Student: This site mixes greasy side chains with acids and bases, mostly on helices, with a strand alongside. How does a minibinder cover the greasy parts without stranding a charge? The target is a RelE/ParE family toxin from a type II toxin-antitoxin system in Hyphomicrobiales.

Target: MKRYSIRLTDEAELDLASIYSFVRKTSASSTVARDYVARIKTFVSGFETYPERGSIRDHVRPGLRIVGFESRVSVAFVVEPTEVVVLRILYAGRQFESDEG

Starting binder: DNNSLIDIYEVFNPSDADDESVKEFLKEVLKDKNPEAFEEIFEKIKKTVKKLPNDSPSLLRIRYGDEEFRIVIKKDEDGDLFFLFFSYRIR

Tutor: We can test each mutant against the parent, meaning the best design so far. Every structure and verdict here is predicted, and none is measured.

Student: Take P57V+F86Y. The binder's loop residue P57 rests on target L14, and its strand residue F86 on target E13 and L16.

Tutor: The pair ranks far worse, with no reliable docking predicted. Valine may loosen a loop that proline holds in shape, or the added hydroxyl may fit poorly, but this mutant cannot separate the two.

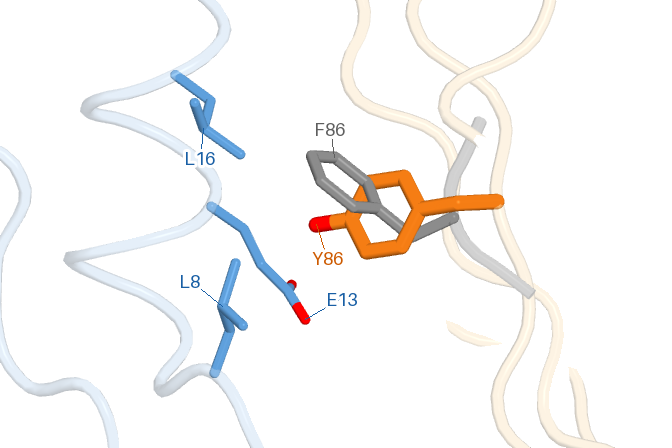
F86Y near target L8, E13 and L16, with the old side chain gray, the new one orange and target residues blue. Dashes in these pictures mark polar contacts in a single prediction; the description keeps to bonds found in a majority of the models.

Student: What about L5N? Binder L5 lies in a loop and makes a backbone-to-backbone hydrogen bond with target I6.

Tutor: That is expected to hurt. The asparagine lies against target S5 and hydrogen-bonds to the target's I6 backbone, but binder D7 loses its salt bridge to target K41. The mutation may unsettle the neighboring chain.

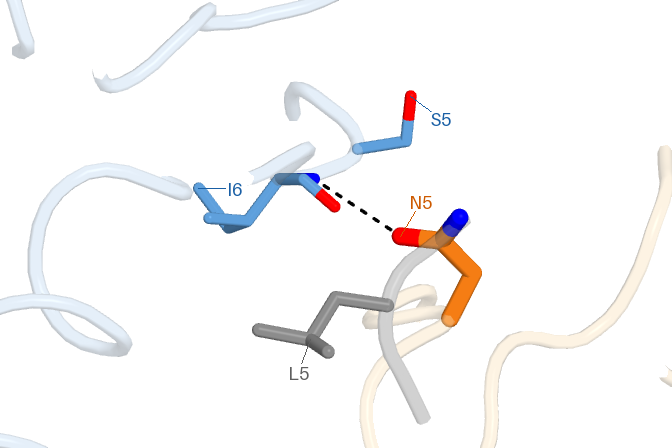
L5N near target S5 and I6, with the old binder overlaid on the new pose.

Student: And L5V, keeping that position hydrophobic?

Tutor: It ranks far worse. Valine loses the backbone bond and only grazes target K41. Binder D76 gains a salt bridge to target K25, but binder E10 and R70 stop packing against target R34 and E13, respectively. Hydrophobicity alone seems insufficient, so leucine's shape may matter.

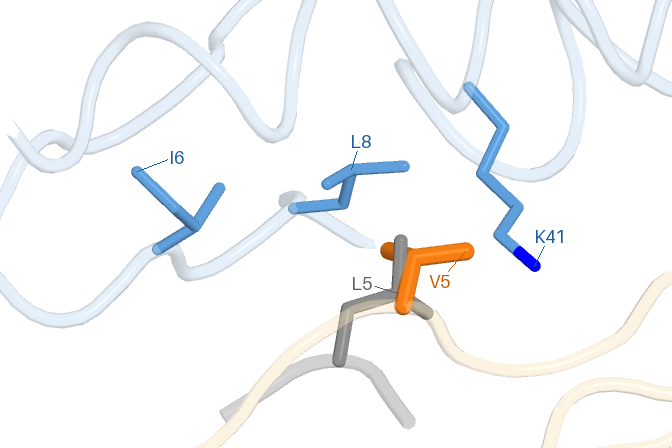
L5V with target I6, L8 and K41.

Student: How does L59Y+L84E fare? Both are in the binder's strands, L59 against target D10 and L84 against target L16 and A17.

Tutor: It is expected to hurt badly, and no trustworthy complex emerges. Burying a carboxylate against hydrophobic residues is usually costly, which makes L84E a suspect, though the bulky tyrosine could also contribute.

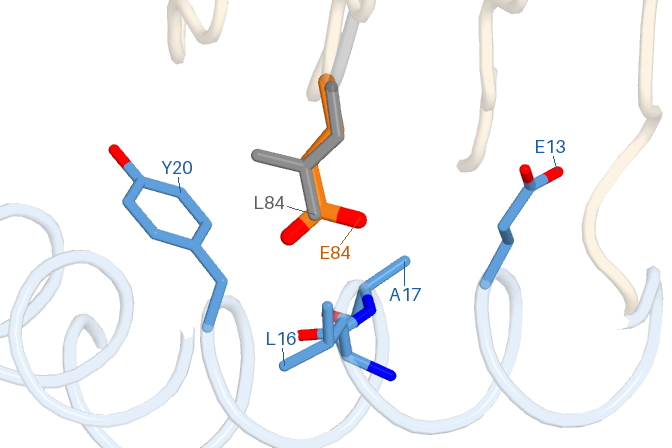
L84E overlaid on the parent's pose, with target E13, L16, A17 and Y20.

Student: Consider L59I+F82E. Binder L59 meets target D10, as before, and F82, on a binder strand, covers target Y20 and S21.

Tutor: This ranks far worse too, with the binder's placement uncertain. Glutamate gives up a broad ring surface beside the target's tyrosine. That is a plausible cause, but I cannot clear the isoleucine.

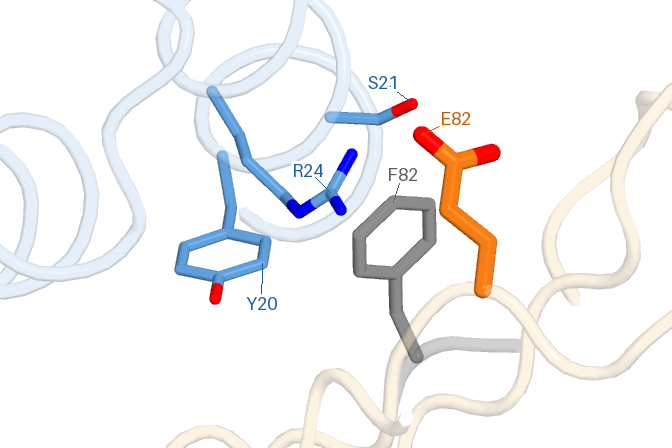
F82E overlaid on the parent's pose, with target Y20, S21 and R24.

Student: What does F86Y do alone, where the phenylalanine sits on target E13 and L16?

Tutor: It ranks worse. Tyrosine keeps those contacts and also reaches target L8, perhaps putting its hydroxyl in greasy surroundings. The drop is smaller than with P57V+F86Y, suggesting that P57V adds harm in that pair.

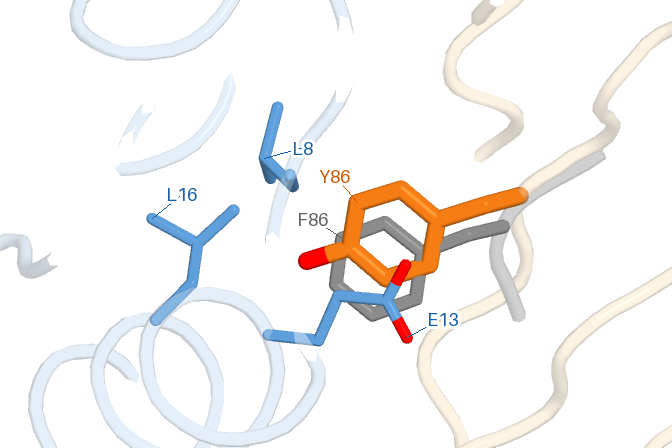
F86Y with target L8, E13 and L16.

Student: Now E10Y+F86H. Binder E10, on the first strand, lies against target R34 and forms a salt bridge with it, while F86 covers target E13 and L16.

Tutor: Expect it to hurt greatly; the prediction finds no convincing pose. Tyrosine cannot form that salt bridge, and histidine is smaller and more polar than phenylalanine. Either could be responsible.

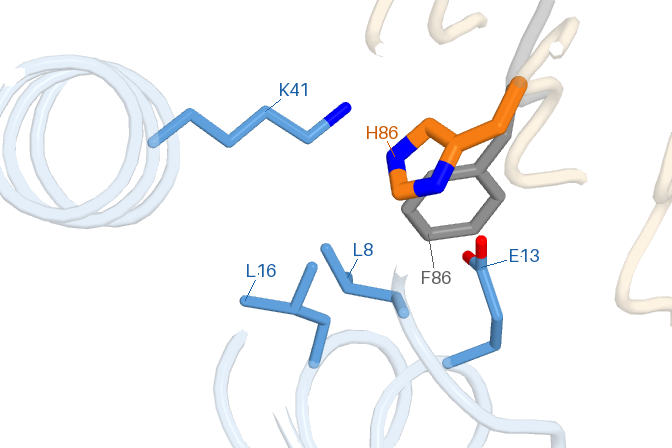
F86H with target L8, E13, L16 and K41.

Student: What about L5N+L84I, changing the binder residues that meet the target's I6 backbone and its L16 and A17?

Tutor: The combination ranks worse. Isoleucine still covers target L16 and A17, the asparagine only brushes target I6, and binder E10 no longer packs against target R34. Since L5N alone also hurts, there is no clear case against isoleucine.

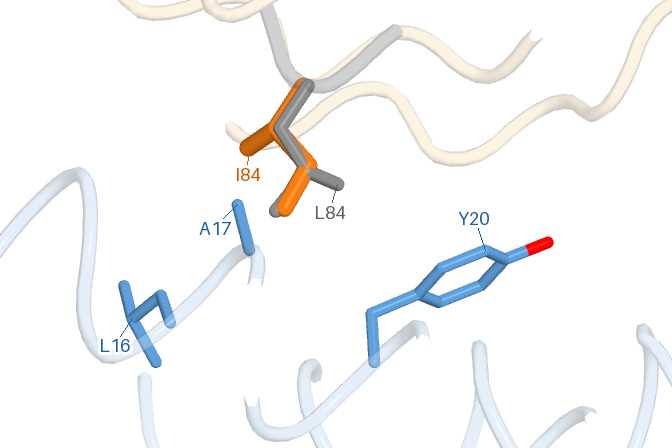
L84I with target L16, A17 and Y20.

Student: And R61K+F82Y? Binder R61, on a strand, forms a salt bridge with target D10, and F82 sits on target Y20 and S21.

Tutor: It ranks about level, so the parent stays. Lysine preserves the bridge, and tyrosine keeps the ring's contacts while reaching target R24. Retaining the charge and the ring seems sufficient here.

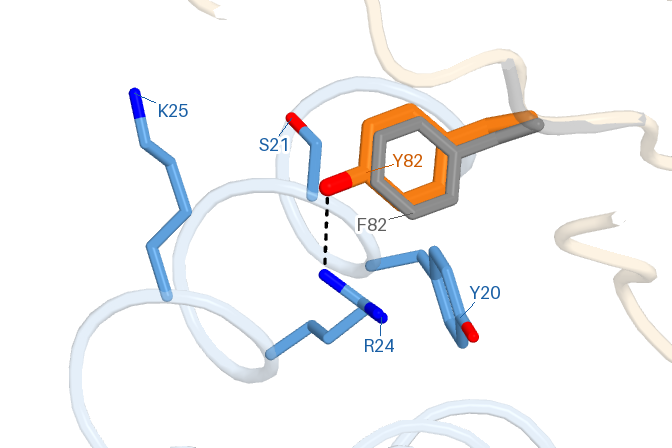
F82Y with target Y20, S21, R24 and K25.

Student: How about Y88W? Binder Y88, on the last strand, hydrogen-bonds to target E13.

Tutor: Tryptophan is expected to hurt severely, leaving no dependable pose. It removes the hydroxyl and adds bulk. Although its ring NH can donate a hydrogen bond, it probably cannot reach the glutamate in the same way.

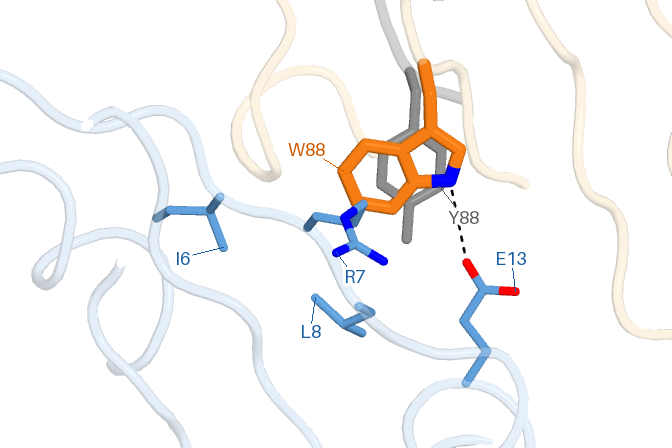
Y88W with target I6, R7, L8 and E13.

Student: Take I6V+D80E. The binder's own I6 just grazes target K41, and its D80, on the last strand, forms a salt bridge with target R24.

Tutor: The ranking hardly moves, and neither mutation is kept. Valine has no lasting target contact. Glutamate keeps the bridge and lies along target R24, while binder D78 loses its bridge to target K25. These changes may be minor, or may cancel.

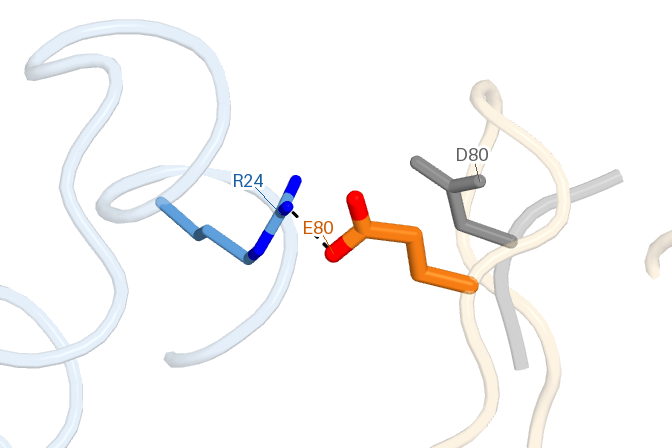
D80E with target R24.

Student: What of F12E? Binder F12 is in a loop and makes no consistent contact with the target.

Tutor: It ranks worse. Glutamate gains a salt bridge to target R24, binder I8 moves onto target Y20 and R34, and binder E10 hydrogen-bonds to target Y20. Meanwhile, binder D7 and I8 leave target K41, and binder L5 loses its backbone bond. The new bridge comes with a rearrangement that apparently does not pay here.

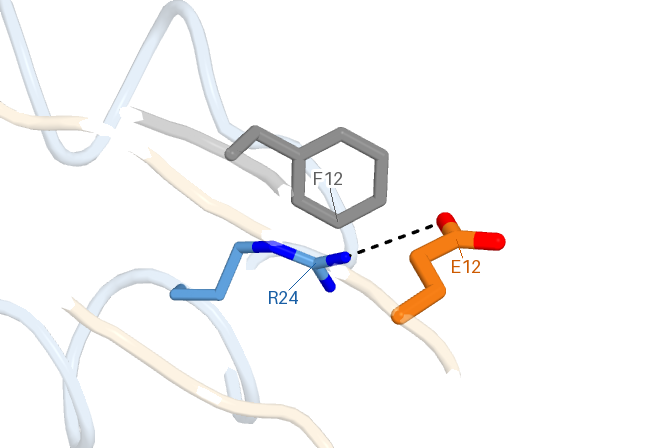
F12E near target R24, with the old binder overlaid on the new pose.

Student: Then R70Y. Binder R70, on the third strand, hydrogen-bonds to the target's L8 backbone, lies against target E13 and forms a salt bridge with it.

Tutor: That ranks far worse, with no credible docking. Tyrosine offers a hydroxyl but no positive charge, so it probably cannot serve both the backbone and the acid.

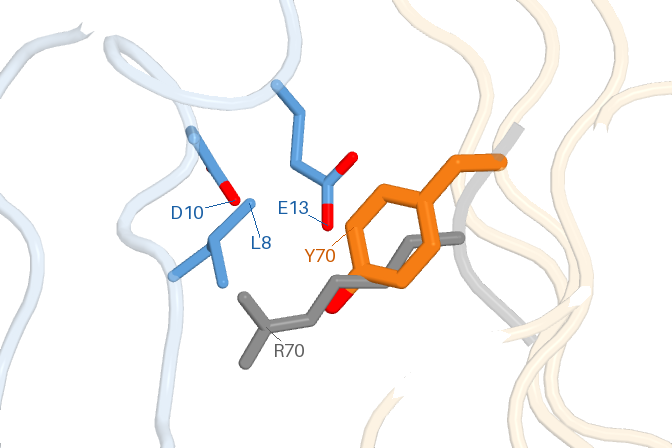
R70Y with target L8, D10 and E13.

Student: And R70F+L84M, replacing that arginine at target L8 and E13 along with the leucine on target L16 and A17?

Tutor: Again a large predicted loss, and no settled pose. Phenylalanine supplies neither charge nor a side-chain hydrogen bond. That could explain it all, so we learn little about methionine.

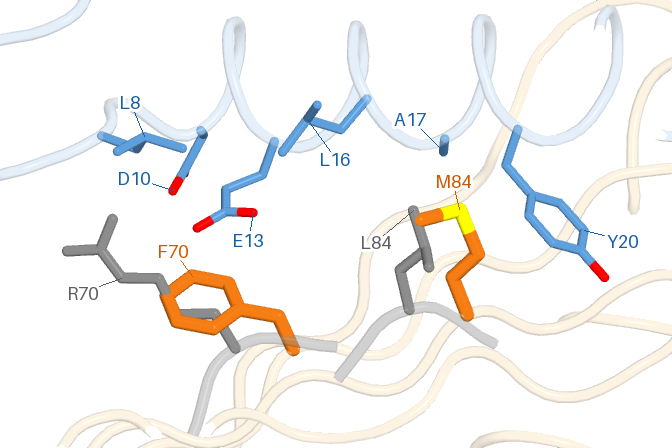
R70F+L84M with target L8, D10, E13, L16, A17 and Y20.

Student: What happens with N2Y+D80R? Binder N2, in the opening loop, has no regular target contact, and D80 pairs with target R24.

Tutor: It is expected to hurt. The new arginine sits near target R24, positive beside positive, and the tyrosine skims target S5. Binder E77 gains packing on target K25 and binder Y88 bonds to the target's L8 backbone, but binder L5 loses its backbone bond and D78 its bridge. Repulsion is a likely contributor, though it is not isolated.

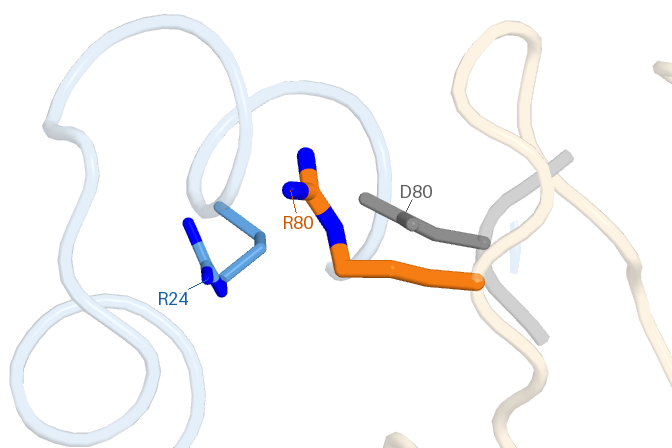
D80R with target R24.

Student: How does R70L do, putting an aliphatic side chain where arginine engages target L8 and E13?

Tutor: Far worse is how it ranks, and the complex is again unresolved. Rings and an aliphatic chain all fare poorly here, which suggests that arginine's charge and hydrogen bonding matter more than filling the space.

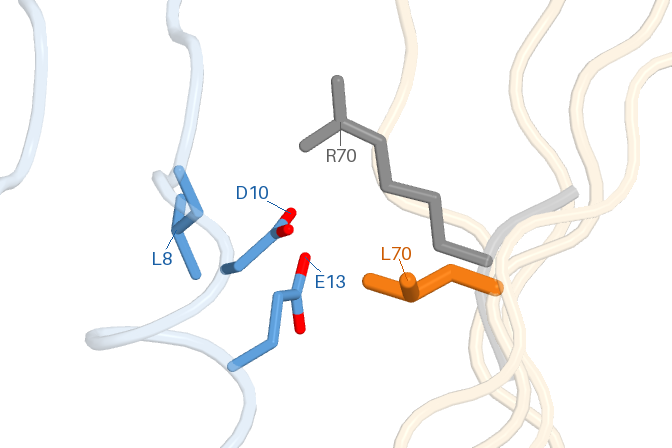
R70L with target L8, D10 and E13.

Student: What about D80P+R91Q? Binder D80 has its bridge to target R24, while R91, at the binder's end, makes no lasting target contact.

Tutor: This ranks better and becomes the parent. Proline rests against target R24, glutamine stays clear of the target, and binder K74 and D76 gain hydrogen bonds to target S21. Binder L5 loses its backbone bond, and binder D7 and I8 leave target K41. Proline may shape the start of its strand favorably, but the credit belongs to the pair.

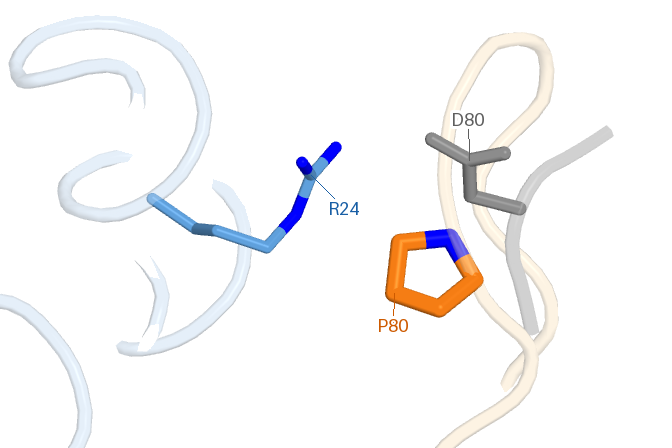
D80P with target R24.

Student: And S4G on that parent? Binder S4, in the opening loop, only brushes target K41.

Tutor: It is expected to help, and it is kept. Glycine has no persistent target contact, but binder N3 now hydrogen-bonds to the target's I6 backbone. Glycine's flexibility may let the loop settle there. The gain comes despite binder R70 lying near the like-charged target R7.

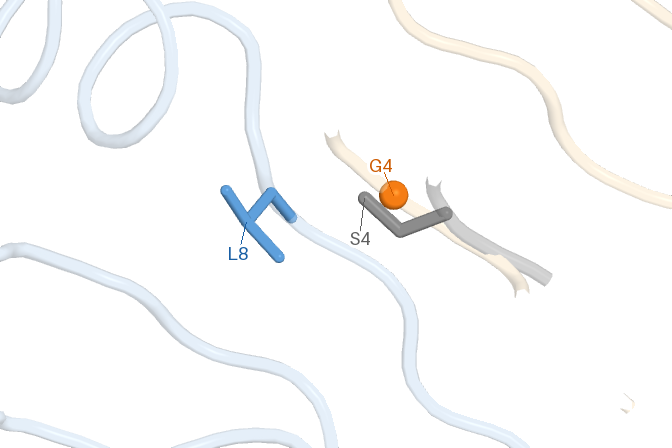
S4G with target L8.

Student: Which design comes out best overall?

Tutor: The one carrying S4G+D80P+R91Q, which ranks far better than the start and has a confidently predicted interface.

Final binder: DNNGLIDIYEVFNPSDADDESVKEFLKEVLKDKNPEAFEEIFEKIKKTVKKLPNDSPSLLRIRYGDEEFRIVIKKDEDGPLFFLFFSYRIQ

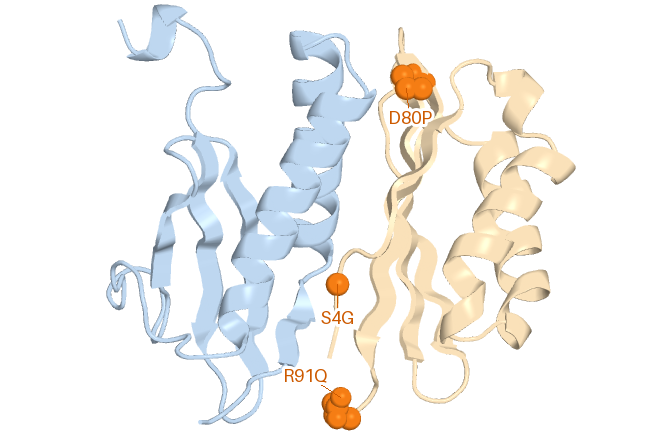
The final complex, with the target pale blue, the binder pale orange and side chains that differ from the start as orange spheres.

Student: So what does this target want from a binder?

Tutor: The predictions favor a sheet with hydrophobic side chains laid along the helix bearing target E13, L14, L16, A17 and Y20. Binder P57, V72, F82, L84 and F86 provide that cover. Position 86 prefers phenylalanine to tyrosine, while 82 appears to accept either. Acids at 82 or 84 look risky, though both appear only in paired mutants.

The target's acids call for polar partners. Binder R70 has the strongest support, bridging to target D10 and E13 in the final model and bonding to the target's L8 backbone. Keep binder Y88 for target E13, and a positive residue at 61 for target D10. Avoid aromatic or aliphatic replacements at 70 and tryptophan at 88.

At the edges, the final model pairs binder D7, E68 and D76 with target R34, R7 and K25, respectively, and sets binder I8 against target Y20, R34 and V37. The predictions favor glycine at binder position 4, leucine at 5, and proline at 80 together with glutamine at 91. Target R24 does not seem to need a salt bridge, but facing it with another positive charge is probably best avoided.